The target is a DUF892 family protein from Alphaproteobacteria: MTDLEDRLERFETLTAECELITQLATDSTKREFYLKLAEQCRQLAVDLRQEIATKADATKTAATKAAA

The starting nanobody, numbered sequentially along its chain, was: QVQLQESGGGLVQAGGSLRLSCAASGRTSRIGAMGWFRQAPGKEREFVATITLRLGATYYTDSVKGRFTISRDNAKNTVYLQMNSLKPDDTAVYYCAALLRLSSSIFEPEAYDYWGQGTQVTVSS

Predicted structure:
């Protein structure tokens, strides 16, 4: 959990960085490049959030089963 | 959370060089940018330079462009400010700062979440 959460934070930071570079860019080619990169990083963060949630559910299920 | 420790300040003659260091410790994975601000006597704290930590984009205030270089050593979680061609107007207390969530307010001291204690830079004529 901590490792996945650390990776998620790094991707969230990377996404925000791409968005800032896009916002401050004066060149349209640079702006489009970082906008696309931000979109890709956002999707990776979504995927990681789902993986964290899946592992949390699996842990809860295993604990419930062991108690039964 | 995050602790910042600055070093490298001092007294230097005009035209000289100094290199400031700022070491970050703690939960550094959340940091989006690290940078330098300065405060001269009787003035407000002003933006000097900042670097984004994943892609390394750099931003400088106009008065230091071409003279100051901000850089990062990822292995050491340390940010440097190389200050060349120093002028008496550069005399100030220099503060390292860390910003967790990047935004267009990256140039405003009020946006930064963590601060170092400051290091004095004095440039004599």
């Amino acid at each position: 959990m901590t490792d996945l959460e650390d990776r998620l934070e790094r991707f969230e930071t990377l996404t925000a960085e791409c968005e800032l570079i896009t916002q401050l860019a004066t060149d349209s080619t640079k702006r489009e490049f970082y906008l696309k990169l931000a979109e890709q990083c956002r999707q990776l963060a979504v995927d990681l959030r789902q993986e964290i949630a899946t592992k949390a559910d699996a842990t809860k299920t295993a604990a419930t089963k062991a108690a039964a | 959370q995050v602790q910042l420790q600055e070093s490298g300040g001092g007294l230097v003659q005009a035209g000289g060089s100094l290199r400031l260091s700022c070491a970050a410790s703690g939960r550094t994975s959340r940091i989006g940018a690290m940078g330098w601000f300065r405060q001269a006597p009787g003035k407000e704290r002003e933006f000097v330079a900042t670097i984004t930590l994943r892609l390394g984009a750099t931003y400088y205030t106009d008065s230091v462009k071409g003279r100051f270089t901000i850089s990062r050593d990822n292995a050491k979680n340390t940010v440097y400010l190389q200050m060349n061609s120093l002028k008496p107007d550069d005399t100030a207390v220099y503060y390292c700062a860390a910003l967790l969530r990047l935004s267009s307010s990256i140039f405003e001291p009020e946006a930064y979440d963590y601060w170092g204690q400051g290091t004095q830079v004095t440039v004599s004529s």

All structures and effects below come from computational prediction, so real binding may differ.

The first candidate swapped the nanobody's leucine 53 to phenylalanine in CDR2, where the leucine only grazed target Glu17. Predicted binding was essentially unchanged, and the starting design remained the baseline. Phe53 made a backbone hydrogen bond to Glu17, but its ring apparently added nothing useful.

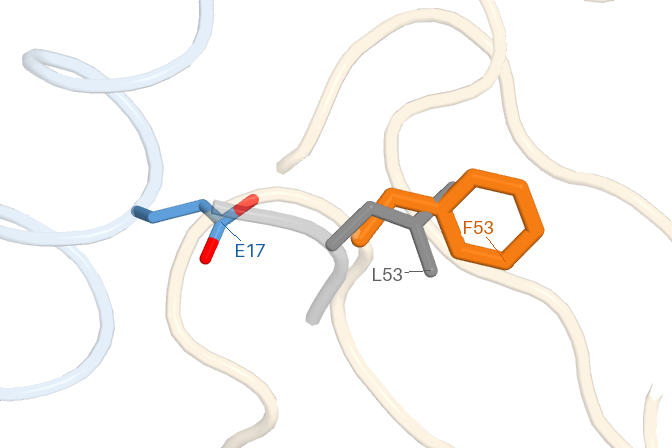
Leucine 53 to phenylalanine near target Glu17, with the old side chain in gray, the new one in orange and target residues in blue. Throughout, dashed lines are the polar contacts of just the one model drawn; the text goes by what most predictions agree on, which may be fewer bonds.

Next came leucine 53 to arginine, replacing the same marginal contact with target Glu17. This was predicted to boost binding greatly and became the baseline. Arg53 formed a salt bridge with target Glu9 and a backbone hydrogen bond to Glu17, while binder Leu55 lost its packing against target Ile21. Since phenylalanine had also made the backbone bond, the charge pairing was the likely source of the gain.

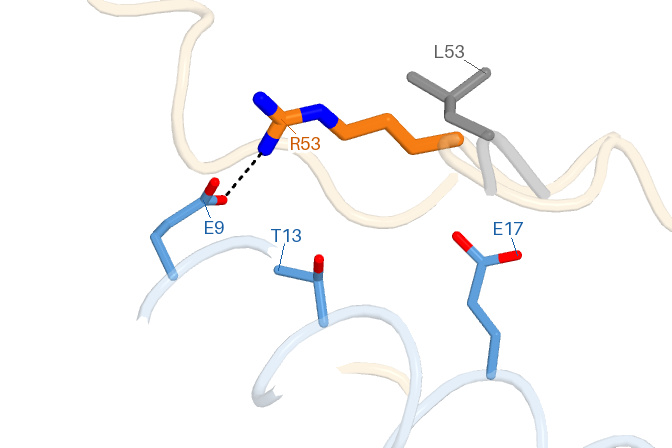
Leucine 53 to arginine, with target Glu9, Thr13 and Glu17.

Threonine 52 to asparagine in CDR2 was paired with phenylalanine 107 to methionine in CDR3. Thr52 had packed against target Glu17 and hydrogen-bonded to it, and Phe107 had rested on target Leu24. Together the swaps were predicted to diminish binding sharply, and both were dropped. The nanobody could not be placed reliably on the target, so there were no contacts to show which swap was responsible.

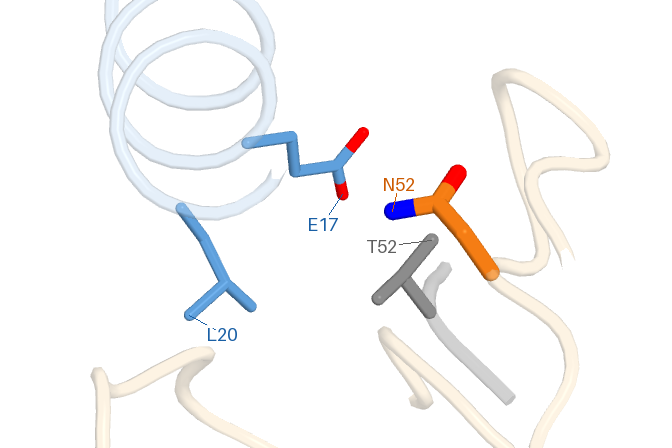
Threonine 52 to asparagine, with target Glu17 and Leu20.

Another candidate combined leucine 55 to arginine in CDR2 with isoleucine 106 to valine in CDR3. Leu55 had lain against target Leu14 and Glu17, with a backbone hydrogen bond to the latter, while Ile106 only brushed target Leu20 and Leu24. Predicted binding fell far below the baseline, and no dependable bound arrangement emerged. A charge beside the nonpolar Leu14 may have been costly, though the valine could also have contributed.

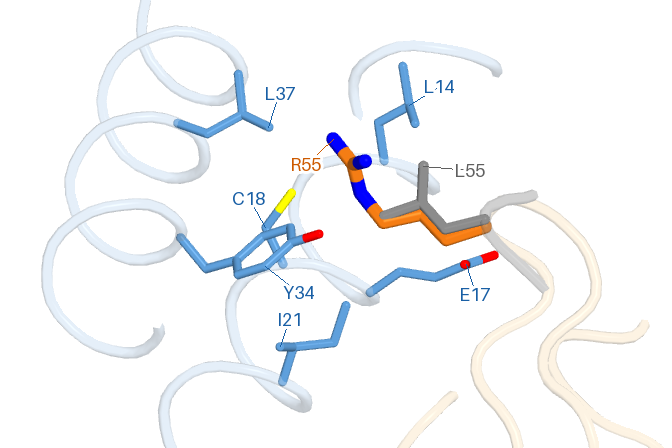
Leucine 55 to arginine, laid onto the earlier design's pose, with target Leu14, Glu17, Cys18, Ile21, Tyr34 and Leu37.

Within CDR2, arginine 53 to asparagine was tried alongside tyrosine 59 to arginine. Arg53 had bonded to target Glu9 and Glu17, and Tyr59 had leaned on target Leu24. The pair was predicted to diminish binding severely and was set aside. The modelled complex was too uncertain to read, but giving up a salt bridge and an aromatic contact together was a plausible cause.

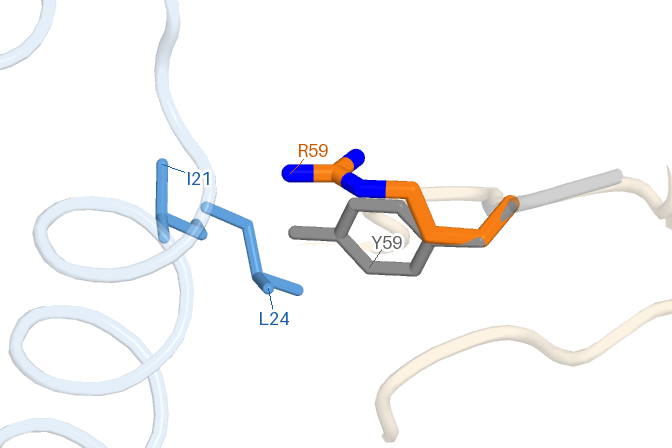
Tyrosine 59 to arginine, with target Ile21 and Leu24.

The next swap, tyrosine 59 to tryptophan, changed only the ring resting on target Leu24. It was predicted to boost binding, so Trp59 joined Arg53 in the baseline. The tryptophan reached across target Leu20, Ile21 and Leu24, although binder Arg54 stopped packing against target Glu17. Those nonpolar residues lie together on one face of a helix, and the larger indole ring probably covered them more fully.

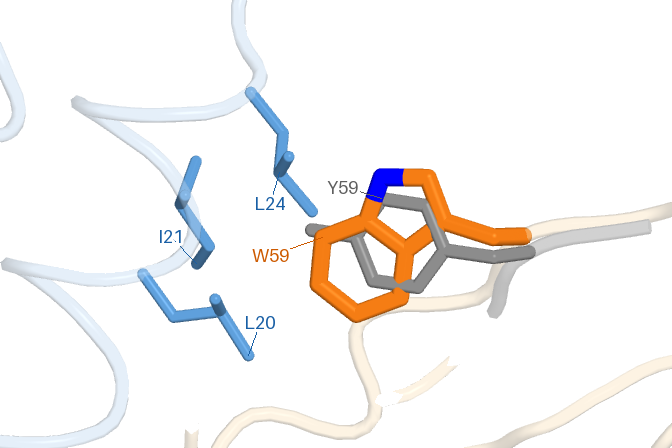
Tyrosine 59 to tryptophan, with target Leu20, Ile21 and Leu24.

Glycine 32 to asparagine in CDR1 came with leucine 102 to tyrosine in CDR3. Gly32 had scarcely reached target Glu17, whereas Leu102 sat against target Ala16, Glu17 and Leu20. The prediction was a boost in binding, and both swaps were carried forward. Tyr102 kept the leucine's contacts and added a hydrogen bond to Glu17, Asn32 lightly touched target Thr13, and binder Arg54 regained its packing on Glu17. The new hydrogen bond offered an explanation, but neither swap was tested alone.

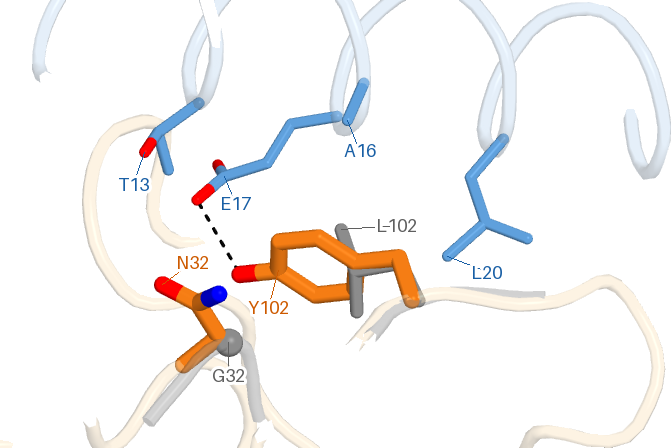
Leucine 102 to tyrosine and glycine 32 to asparagine, with target Thr13, Ala16, Glu17 and Leu20.

The following candidate took arginine 53 to leucine and isoleucine 106 to valine. The arginine had bonded to target Glu9 and Glu17, and the isoleucine had skimmed target Leu20 and Leu24. Binding was predicted to diminish greatly, so the baseline stood. Val106 made the same faint contacts, but Leu53 found no stable partner. Its neighbor Arg54 also lost a salt bridge it had been making to Glu9, plus its packing and backbone bond with Glu17. These losses pointed toward position 53 without isolating it.

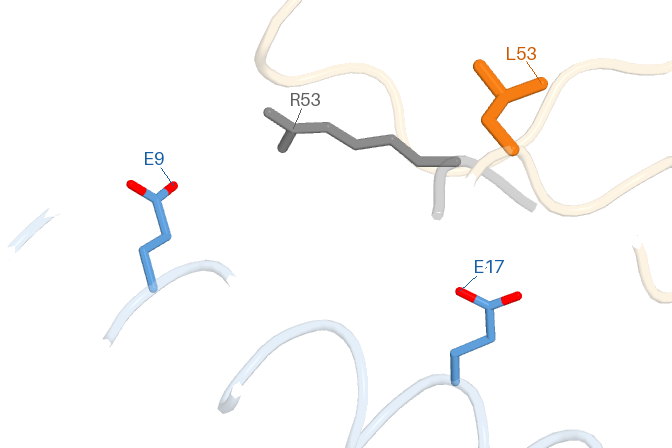
Arginine 53 to leucine, with target Glu9 and Glu17.

Leucine 55 to isoleucine altered the branching of a binder side chain that lay against target Leu14 and Glu17. Predicted binding held about level, and leucine stayed. Ile55 preserved those contacts and the backbone bond to Glu17 while also reaching target Cys18 and Ile21. A similar nonpolar residue seemed acceptable here, though touching more of the target brought no evident benefit.

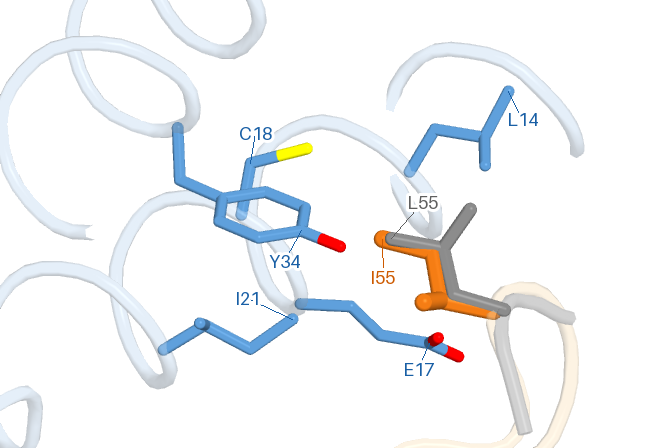
Leucine 55 to isoleucine, with target Leu14, Glu17, Cys18, Ile21 and Tyr34.

Arginine 53 to tyrosine was then tried alone, at the residue with a salt bridge to target Glu9 and a backbone bond to target Glu17. It was predicted to diminish binding heavily and was rejected. Tyr53 hardly met Glu17, and binder Arg54 lost its Glu9 salt bridge and Glu17 packing. New contacts from binder Leu55 to target Ile21 and Tyr34 did not compensate. With leucine, phenylalanine and tyrosine all trailing arginine, positive charge was probably what mattered at 53.

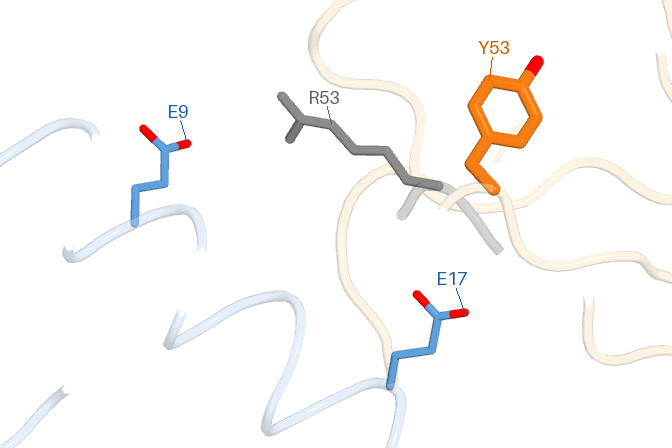
Arginine 53 to tyrosine, with target Glu9 and Glu17.

In CDR3, tyrosine 102 to serine replaced a ring that covered target Ala16, Glu17 and Leu20 and hydrogen-bonded to Glu17. A steep drop in predicted binding kept tyrosine in the baseline. Ser102 packed only against Ala16 and hydrogen-bonded to target Glu19. Contacts shifted elsewhere too, including a new salt bridge from binder Arg30 to target Glu12. The hydroxyl alone was apparently no substitute for the ring's bulk and reach.

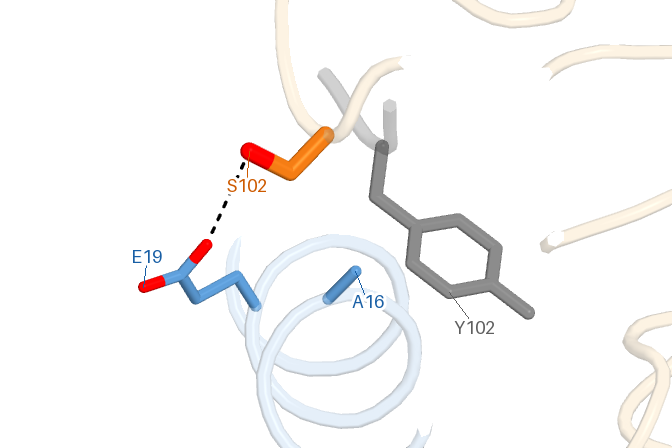
Tyrosine 102 to serine, with the old binder laid onto the new pose beside target Ala16 and Glu19.

Further along that loop, serine 104 to isoleucine changed a residue in loose contact with target Leu20, Gln23 and Leu24. The swap left predicted binding about where it was and was not kept. Ile104 did settle against Gln23 and Leu24, and the contacts did not explain why this brought no gain.

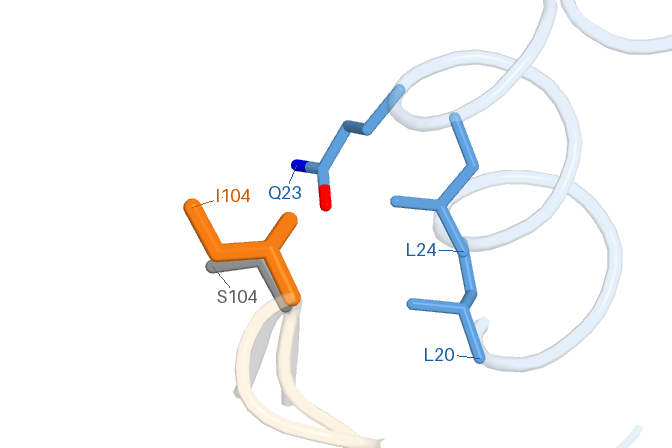
Serine 104 to isoleucine, with target Leu20, Gln23 and Leu24.

Back in CDR2, a candidate swapped arginine 54 to tyrosine. Arg54 had stretched along target Arg10, Thr13, Leu14 and Glu17, with a salt bridge to Glu9, a backbone bond to Glu17 and its charge close to that of Arg10. No appreciable change in binding was predicted, and arginine remained. Tyr54 hydrogen-bonded to Glu9, kept the backbone bond and still packed against Arg10, Thr13 and Leu14. Relief from charge repulsion may have offset the lost salt bridge.

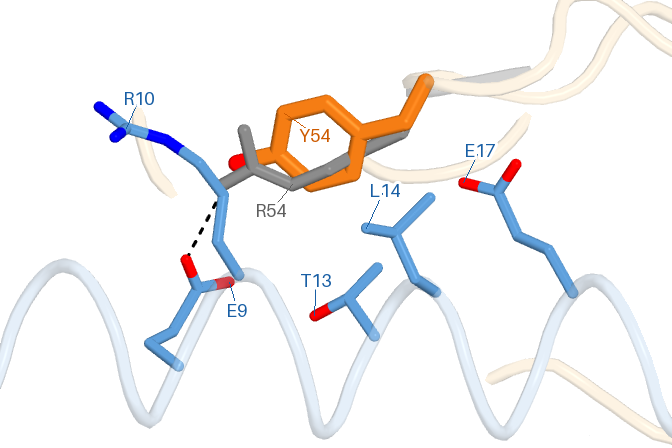
Arginine 54 to tyrosine, with target Glu9, Arg10, Thr13, Leu14 and Glu17.

Arginine 54 to glutamate was next combined with tyrosine 102 to tryptophan. Arg54 had paired with target Glu9 while lying beside target Arg10, and Tyr102 had hydrogen-bonded to target Glu17 amid its packing contacts. This candidate was predicted to diminish binding by a wide margin and was discarded. Glu54 formed a salt bridge with Arg10 instead, and Trp102 still covered target Ala16, Glu17 and Leu20 but lacked the hydrogen bond. Either that loss or an added negative charge near the target's glutamates could have been responsible.

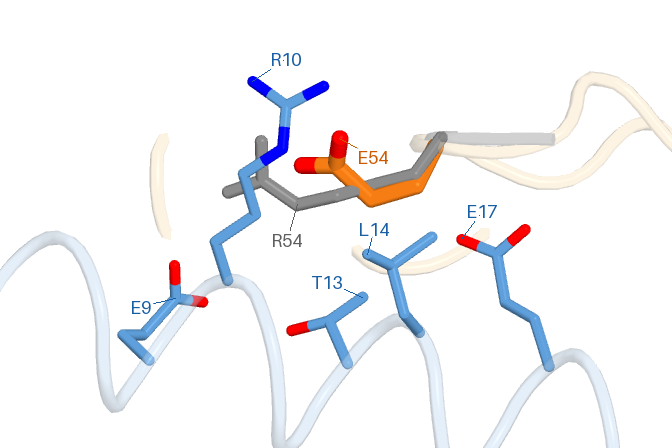
Arginine 54 to glutamate, with target Glu9, Arg10, Thr13, Leu14 and Glu17.

Leucine 55 to lysine was a single swap at the binder position resting on target Leu14 and Glu17. Predicted binding was greatly diminished, and the baseline was retained. No trustworthy complex was obtained. Still, isoleucine had been tolerated here and the candidate carrying arginine had not, suggesting that this largely nonpolar spot disfavored a long, positively charged side chain.

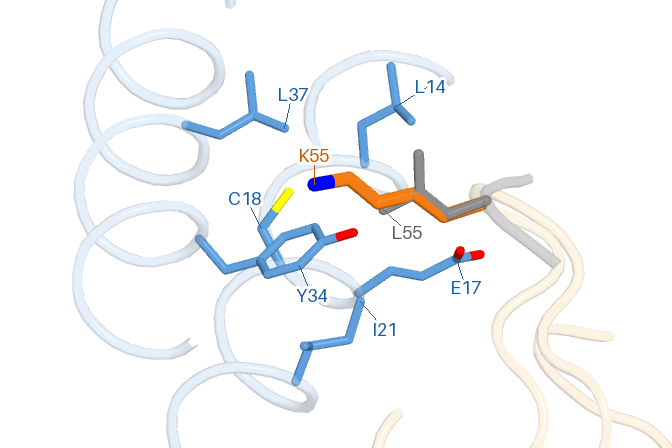
Leucine 55 to lysine, laid onto the earlier design's pose, with target Leu14, Glu17, Cys18, Ile21, Tyr34 and Leu37.

In CDR1, asparagine 32 to phenylalanine replaced a residue that just reached target Thr13. It was predicted to diminish binding strongly, so asparagine stayed. Phe32 packed against target Ala16, Glu17 and Leu20, the patch used by binder Tyr102. That tyrosine lost its packing and hydrogen bond with Glu17 and picked up target Glu19 and Gln23, while binder Arg54 also lost its Glu17 packing. The two rings probably competed for the same space.

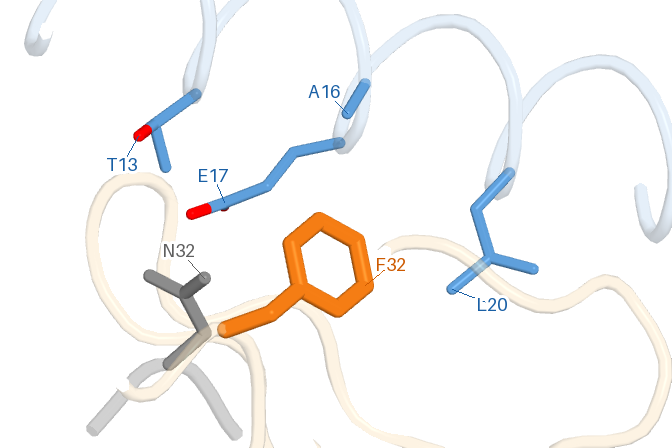
Asparagine 32 to phenylalanine, with target Thr13, Ala16, Glu17 and Leu20.

The best design overall carried glycine 32 to asparagine, leucine 53 to arginine, tyrosine 59 to tryptophan and leucine 102 to tyrosine, which together were predicted to boost binding far above the start. Its sequence was: QVQLQESGGGLVQAGGSLRLSCAASGRTSRINAMGWFRQAPGKEREFVATITRRLGATWYTDSVKGRFTISRDNAKNTVYLQMNSLKPDDTAVYYCAALLRYSSSIFEPEAYDYWGQGTQVTVSS

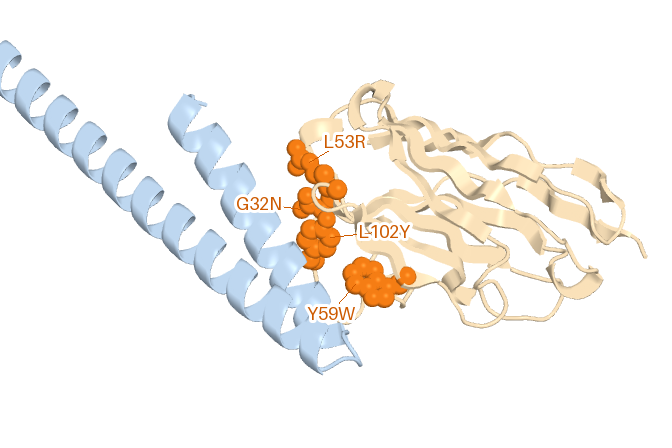
The whole final complex, with the target in pale blue, the binder in pale orange and side chains that differ from the start as orange spheres.

Against this helical surface, the predictions favored a binder that surrounded target Glu17 with hydrogen bonds, from Thr52, Tyr102 and the backbone of residues 53 to 55. To one side, they favored arginine at 53 to pair with target Glu9. To the other, they favored a broad aromatic at 59, with tryptophan covering target Leu20, Ile21 and Leu24 alongside binder Ala57 and Phe107. Position 55 did best with leucine or isoleucine against target Leu14, and position 54 accepted either arginine or tyrosine lying along the helix. At 102, the preferred design had tyrosine, which offered both packing and a hydrogen bond.

The predictions argued against giving up the positive charge at 53, introducing one at 55, shrinking 102 to serine or crowding it with a bulky ring at 32. Extra nonpolar contact at 55 or 104 made little difference, and new contacts that came at the expense of those to target Glu9 and Glu17 generally went with weaker predicted binding.